The binding site on dromaiocalcin-1, a protein of the emu (Dromaius novaehollandiae), posed a problem of mixed chemistry. Aliphatic side chains lay among charged residues and polar backbone groups. A binder at such a surface must cover nonpolar carbon while leaving each polar group either a partner or access to water.

The target sequence was: LRPALQGVRASPCPKGWLDFRGNCYGYFRHELPWRKAQAWCRALRDGCHLASIHSAEEHRAIARFVSQCQRGEEEENVWIGLRQLVKLWAWSDGSKMRYSAWDDDEFTKGNYCAALEDSSGFLSWEDDSCGERNAFICKYAA

The starting design, a helical minibinder of 74 residues, was: MTIEEKADQLIELLRGIVEENPHLTEEEQIAHLEMSYNSLSEHAKKNGYSEKALKDAAADVISAFIKIVDAANR

Backbone model:
Amino acid sequence: LRPALQGVRASPCPKGWLDFRGNCYGYFRHELPWRKAQAWCRALRDGCHLASIHSAEEHRAIARFVSQCQRGEEEENVWIGLRQLVKLWAWSDGSKMRYSAWDDDEFTKGNYCAALEDSSGFLSWEDDSCGERNAFICKYAA
Amino acid sequence: MTIEEKADQLIELLRGIVEENPHLTEEEQIAHLEMSYNSLSEHAKKNGYSEKALKDAAADVISAFIKIVDAANR
Repeated sequence: LRPALQGVRASPCPKGWLDFRGNCYGYFRHELPWRKAQAWCRALRDGCHLASIHSAEEHRAIARFVSQCQRGEEEENVWIGLRQLVKLWAWSDGSKMRYSAWDDDEFTKGNYCAALEDSSGFLSWEDDSCGERNAFICKYAA
Repeated sequence: MTIEEKADQLIELLRGIVEENPHLTEEEQIAHLEMSYNSLSEHAKKNGYSEKALKDAAADVISAFIKIVDAANR
């Protein structure tokens, strides 16, 4: 038995979750309002939140993963961890916003939340009413 | 007082409020955040800070608020 690579351990992420650059991402079809989706993620384990997205590479990985999870069924948008607070967008995990992928920049109302836009292959973000029911994606650091 | 120093002051105020009042609803916590934002905005206008400087400082306050609330709810 070569000591180097045989028996390499499985991903630290749960089965069916995306493992990308030290984070685990889980897709959930259960359509919920944004706050309930966030609470669902937080209940899974410490440090789990609706997913933040901080690079084009992370975004593309998430978009591919979500598309695979939906299996090509026409679904509505997918919540991510971005919501407006005092008319400013902020990640629900408290991380600072360094990357954005808005389809357009309309965000003047105070009850908006962000979802991955199905019609863009999940490569753009769209603002939706936070009471809208969508599937969602959770993220935690492995 | 720089806008960054004002933001830090508001963060510590929010921390005290949230940590000392565990029964506040999310709506009540956000109301305190809104009061903090209004204070930051007024400071920025009074001292001639740009809209970008205000947004950057507000982002720091909001990010800290989210972490403070998350920690309090564990």

All structures and outcomes described here were computed, and none was measured in an experiment. Each mutant was made from the best design so far. Target residues are identified as such, and all others belong to the binder.

## Mutant 1

With N21E/T25S/K55M/A71E, predicted binding got slightly worse. Of the original residues, only Lys55 in helix 3 had reached the target, grazing its Leu88. The mutant could not be placed reliably, so no contacts explained the decline. The starting design was retained.

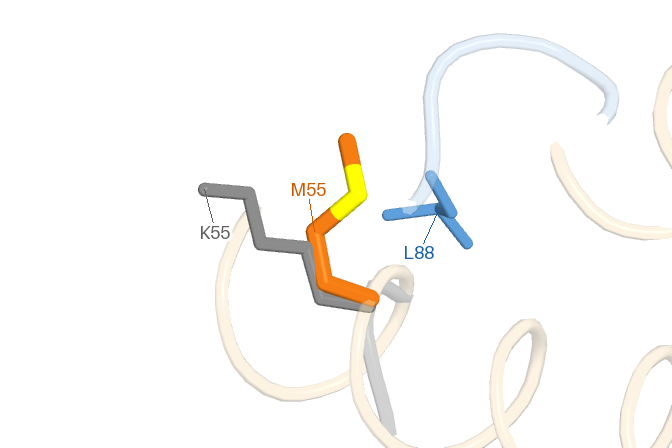
K55M is shown beside target Leu88, with the old side chain gray, the new one orange and the target blue, as in all close-ups. Dashes in these pictures mark polar contacts in a single prediction; the description keeps to bonds found in a majority of the models.

## Mutant 2

The binder bearing K55M/I66T was predicted to engage the target about as tightly as the starting design. Met55 rested against target Leu88, while the smaller Thr66, also in helix 3, kept isoleucine's contacts with target Ser92 and Gly94 but lost target Leu85. Arg74 came near the like charge of target Arg42. Gains and losses may have cancelled, and neither mutation was kept.

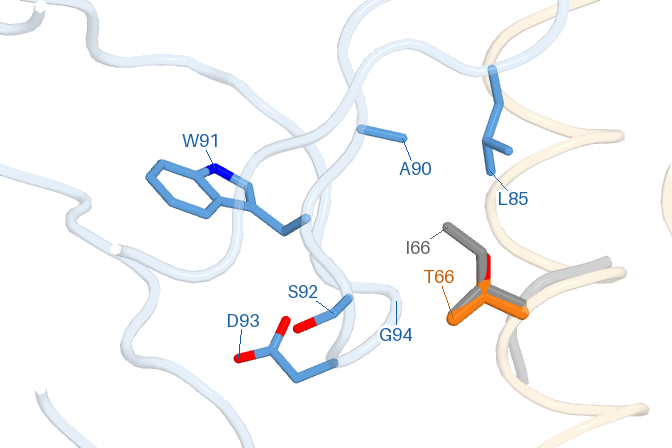
I66T is shown with target Leu85 and Ala90 through Gly94.

## Mutant 3

A58Y/I66V was expected to improve binding greatly. Ala58 in helix 3 had scarcely reached target Leu88. Tyr58 lay against both Val86 and Leu88 of the target and hydrogen-bonded to the backbone of that valine. Tyrosine suits such a spot because its ring can cover aliphatic side chains while its hydroxyl pairs with a peptide group.

Val66 kept target Ser92 and Gly94 but gave up target Leu85. Ile62 exchanged target Val86 for target Ala90, Tyr37 reached target Lys87, and Arg74 again approached target Arg42. The new contacts pointed to Tyr58, although this mutant alone could not apportion the gain. Both mutations were carried forward.

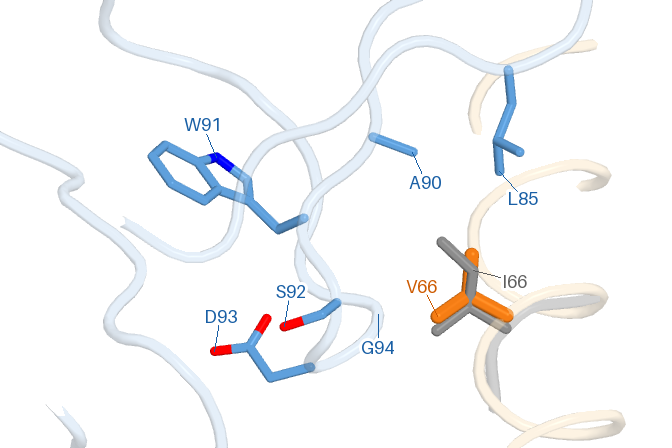
I66V is shown with target Leu85 and Ala90 through Gly94.

## Mutant 4

Judged against the best design so far, the N21H/E27D/Q29H mutant's modelled hold on the target was slightly firmer. Glu27 in helix 2 had lacked a stable partner, whereas the shorter Asp27 formed a salt bridge with target Arg35. Neither histidine made a lasting contact, and Glu26 replaced Ile30 against target Leu85. The added ion pair was a plausible but unisolated cause. All three mutations were kept.

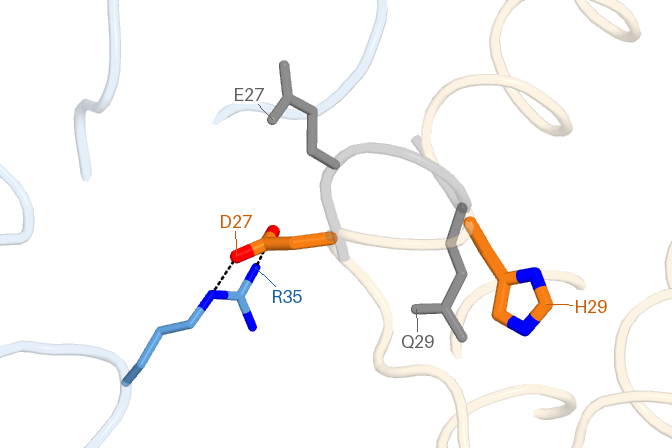
E27D and Q29H are shown with target Arg35.

## Mutant 5

The H23E/S36A/N38D/H43F mutant was computed to be a worse binder than the best design so far. None of these positions engaged the target before or after, so any effect was presumably indirect. Glu26 lost its salt bridge to target Arg35 and its contact with target Leu85. Ile30 and Phe65 settled against that leucine and Arg74 hydrogen-bonded to the backbone of target Arg42, apparently without compensating. The mutant was set aside.

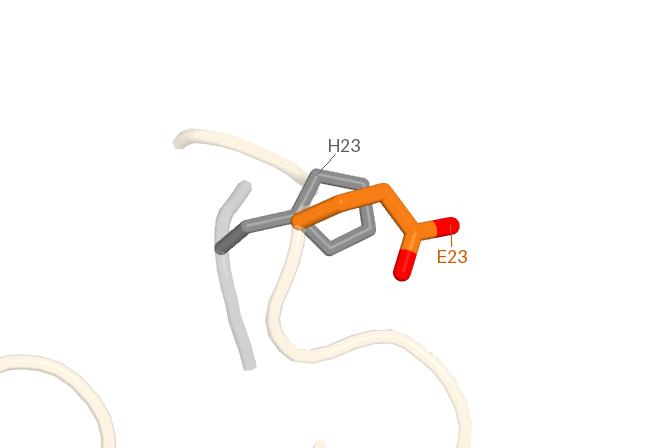
H23E is shown, with no target residue near enough to draw.

## Mutant 6

By prediction, S36A/S41A left the binder holding the target about as tightly as the best design so far. Neither these helix 2 serines nor the alanines replacing them had a steady target partner. Alanine generally favors helices, and Tyr58 gained a contact with target Lys87, but no clear benefit followed. The pair was not adopted.

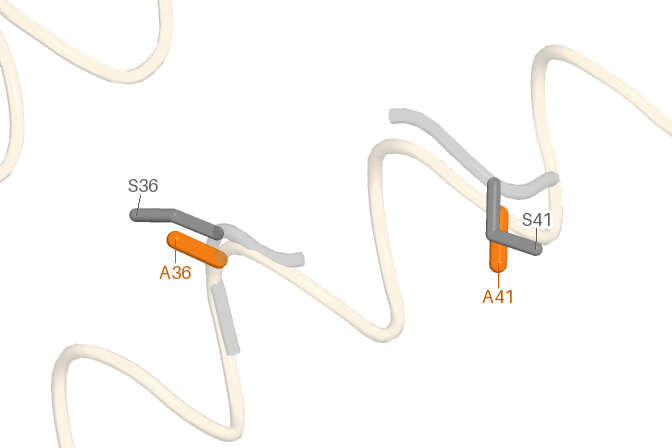
S36A and S41A are shown, with no target residue in drawing range.

## Mutant 7

With H23E/S36A/H43F, predicted binding stayed about where it was, and the best design so far stood. The mutated positions remained out of contact. Ile30 replaced Glu26 and Leu33 against target Leu85, Glu26 lost its bridge to target Arg35, and Lys55 gained one to target Asp105. Mutant 5 differed only by also carrying N38D, which suggested that Asp38 was a liability in that combination.

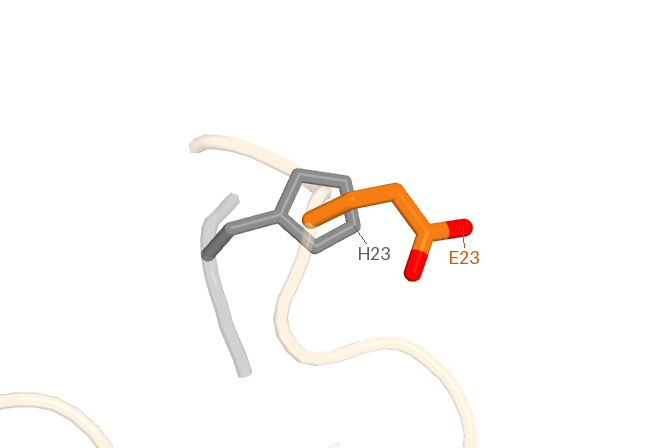
H23E is shown without target residues, none lying close enough.

## Mutant 8

The binder bearing H23E/M35K/S36A/N38D was predicted to engage the target slightly more tightly than the best design so far. None of the four positions made a steady target contact in either form, and Ile30 simply displaced Glu26 at target Leu85. The contacts did not explain the gain. Lys35 and Asp38 lay about one helical turn apart, where opposite charges can stabilize a helix, which might explain why Asp38 was tolerated here. All four mutations were carried forward.

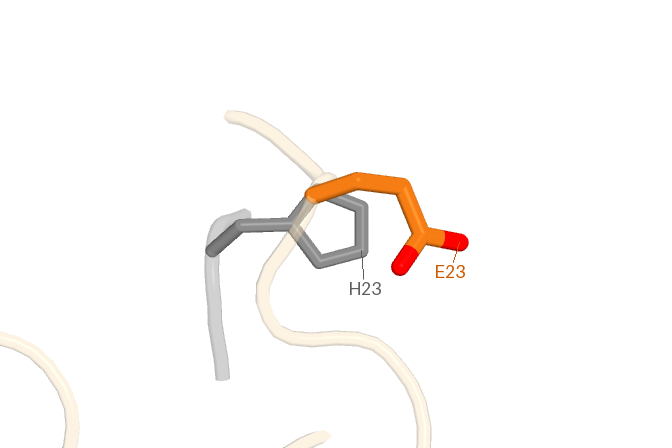
H23E is shown, with no target residue near enough to draw.

## Mutant 9

K55Y/Y58L/F65L/V66I was expected to weaken binding. Leu58 still touched target Leu88 but lost both the packing and the hydrogen bond at target Val86. Tyr55 and Ile66 kept their predecessors' partners, while Leu65 lost a glancing contact with target Leu85. Ile62 parted from target Leu85 and Ala90. Glu26 switched from target Arg83 to target Arg42, leaving the former to Asp27. The loss of Tyr58 was a likely contributor, and the set was discarded.

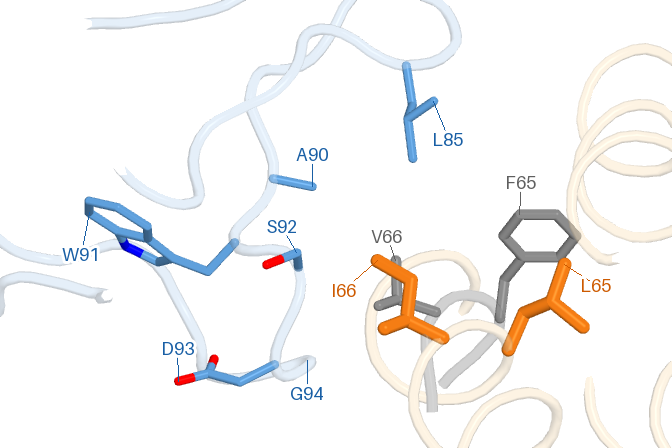
V66I and F65L are shown with target Leu85 and Ala90 through Gly94.

## Mutant 10

Against the best design so far, the A36N/Y58F/V66I mutant's computed hold was far looser. Phe58 preserved the ring contacts with target Val86 and Leu88 but had no hydroxyl for the backbone hydrogen bond. Ile66 reached target Leu85, and position 36 stayed out of contact. Lys55 lost target Leu88, and Ile62 lost target Ala90. A ring alone seemed insufficient at position 58, though the accompanying mutations blurred that inference. None was kept.

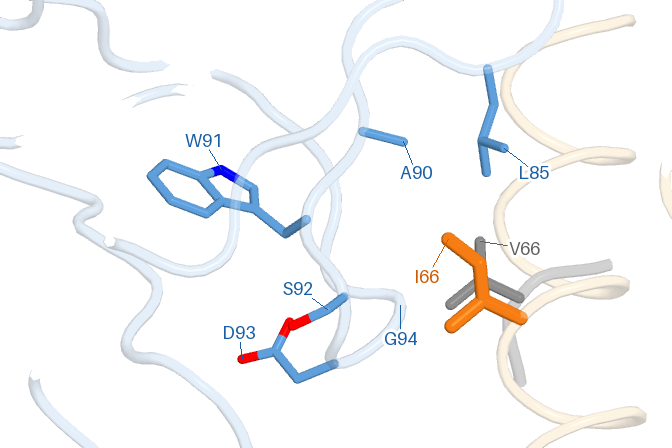
V66I is shown with target Leu85 and Ala90 through Gly94.

## Mutant 11

The H43F/Y58A/V66I mutant was modelled as a far worse binder than the best design so far. It restored the starting residues at positions 58 and 66, while position 43 remained uninvolved. Ala58 only brushed target Leu88, and Glu34, Tyr37 and Ile62 lost target Val86, Lys87 and Ala90, respectively. Contacts of Ile66 with target Leu85 and Ser63 with target Lys96 evidently fell short of replacing these. The mutant, a mirror of mutant 3, was dropped.

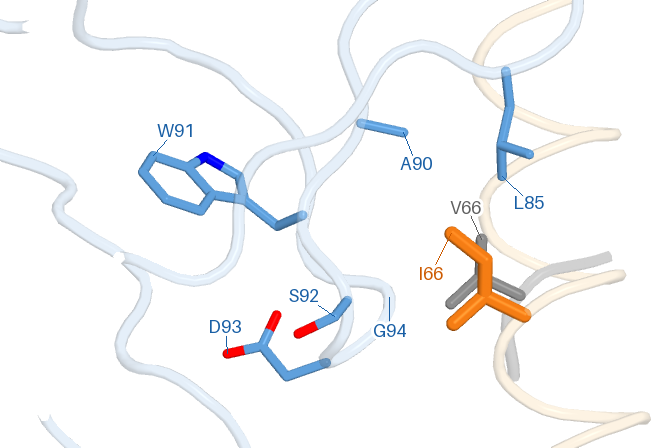
V66I is shown beside target residues including Leu85, Ser92 and Gly94.

## Mutant 12

By prediction, D27E/Y58L/V66I left the binder holding the target far less tightly. Glu27 merely grazed target Arg35, where aspartate had formed a salt bridge. Leu58 lost target Val86 and hardly met target Leu88, and Ile66 traded target Ser92 for target Leu85. Tyr37, Lys55 and Ile62 each lost a contact, although Ser63 gained target Lys96. Removing two polar links together may have made this decline steeper than that of mutant 9. Nothing was carried forward.

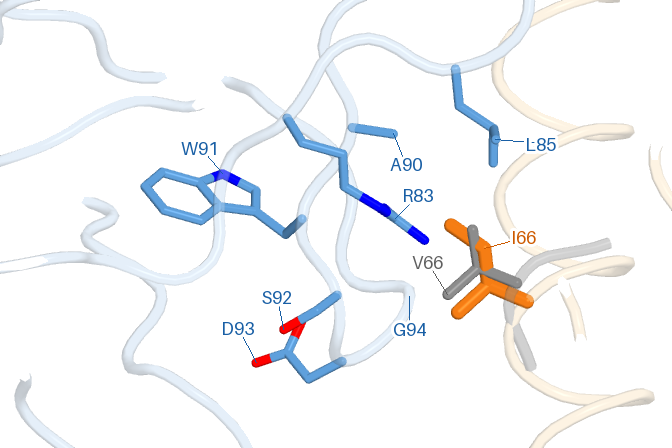
V66I is shown with target Arg83, Leu85 and Ala90 through Gly94.

## Mutant 13

With K55M/V66I, predicted binding got slightly worse, and the pair was rejected. Met55 lay against target Leu88 as lysine had, Ile66 added target Leu85, and Tyr37 lost target Val86. With Tyr58 in place the penalty was small, suggesting that V66I alone did not account for the large losses in mutants 10 to 12.

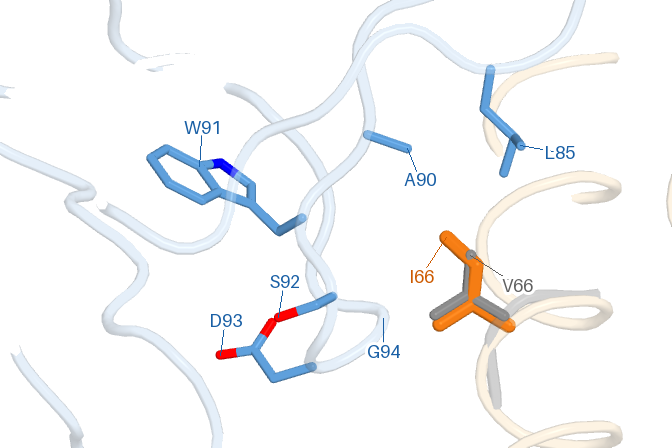
V66I is shown with target Leu85 and Ala90 through Gly94.

## Mutant 14

The binder bearing I3L/E26D/A53D/Y58F was predicted to engage the target far less tightly than the best design so far. Positions 3 and 53 had no stable target contacts before or after. Asp26 kept the bridges to target Arg35 and Arg83 and also leaned against the former. Phe58 again kept the packing but lost the hydrogen bond, while Tyr37 lost target Lys87 and Ile62 lost target Ala90. Because Val66 remained, this strengthened the case for the tyrosine hydroxyl, without strictly isolating it. The mutations were not kept.

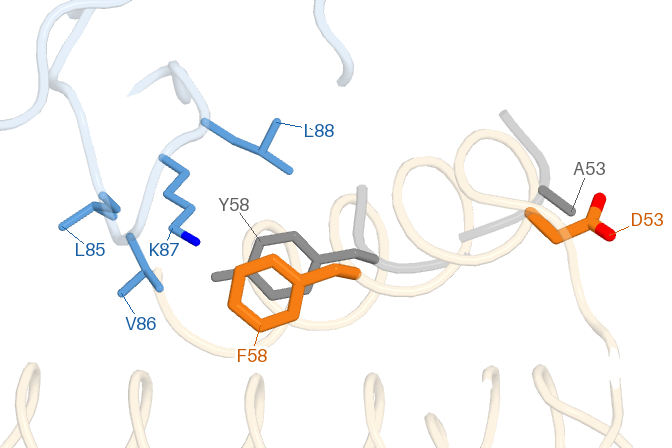
Y58F and A53D are shown with target Leu85, Val86, Lys87 and Leu88.

## Mutant 15

E34K/A36V/V66I/I68M was expected to weaken binding. Lys34 touched target Val86 as glutamate had, and positions 36 and 68 stayed off the interface. Ile66 exchanged target Ser92 for target Leu85, and Ile62 lost target Ala90. Glu26 replaced Ile30 at target Leu85, while Asp27 added packing against target Arg35. A charge reversal near a basic surface, or added bulk at position 66, could have been responsible. The best design so far was unchanged.

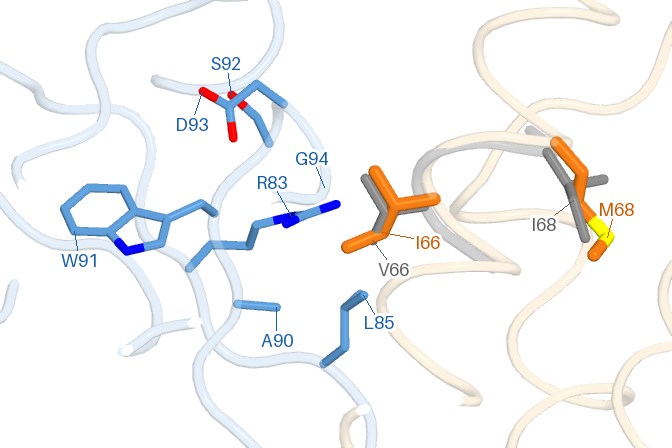
V66I and I68M are shown with target Arg83, Leu85 and Ala90 through Gly94.

## Mutant 16

Judged against the best design so far, the D27P/K55M/Y58L/V66I mutant's predicted hold was far looser. No dependable model of the complex emerged, so its contacts were unknown. The mutations removed the carboxylate that had paired with target Arg35 and the tyrosine that had bonded to target Val86, and proline might also have disturbed helix 2. The mutant was discarded.

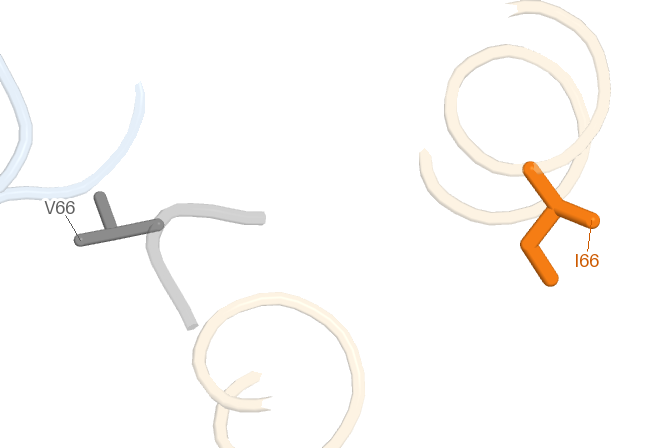
V66I is shown with the old binder laid onto the new pose and no target residue near enough to draw.

## The resulting design

The best design overall was mutant 8: MTIEEKADQLIELLRGIVEEHPELTEDEHIAHLEKAYDSLSEHAKKNGYSEKALKDAYADVISAFVKIVDAANR

It carried N21H/H23E/E27D/Q29H/M35K/S36A/N38D/A58Y/I66V and was predicted to bind far better than the starting design. Confidence in its modelled interface was moderate.

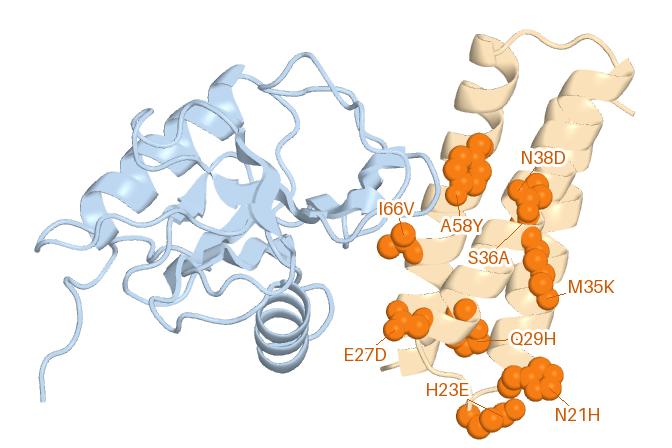
The whole final complex is shown with the target pale blue, the binder pale orange and the side chains that differ from the start as orange spheres.

Above all, the predictions favored tyrosine at position 58, covering target Val86 and Leu88 while hydrogen-bonding to the target backbone. Every mutant that replaced it with phenylalanine, leucine or alanine fared worse, usually by far, although each carried other mutations too. Around it, Ile30, Leu33, Glu34, Tyr37, Lys55 and Ile62 supplied carbon surface to target Leu85 through Leu88 and Ala90. At position 66, compact valine against target Ser92 and Gly94 appeared mildly preferable to isoleucine. Ser63 hydrogen-bonded to the backbone of that glycine, and Lys67 rested against it.

The favored design also met the target's basic residues with carboxylates. Glu26 paired with target Arg35 and Arg83, Asp27 with target Arg35, and Asp60 with target Lys96. Asp70 paired with target Arg42 and hydrogen-bonded to target His49. The predictions argued chiefly against giving up the hydroxyl or ring at position 58 and, more tentatively, against replacing Asp27, enlarging Val66 or placing a positive charge at position 34.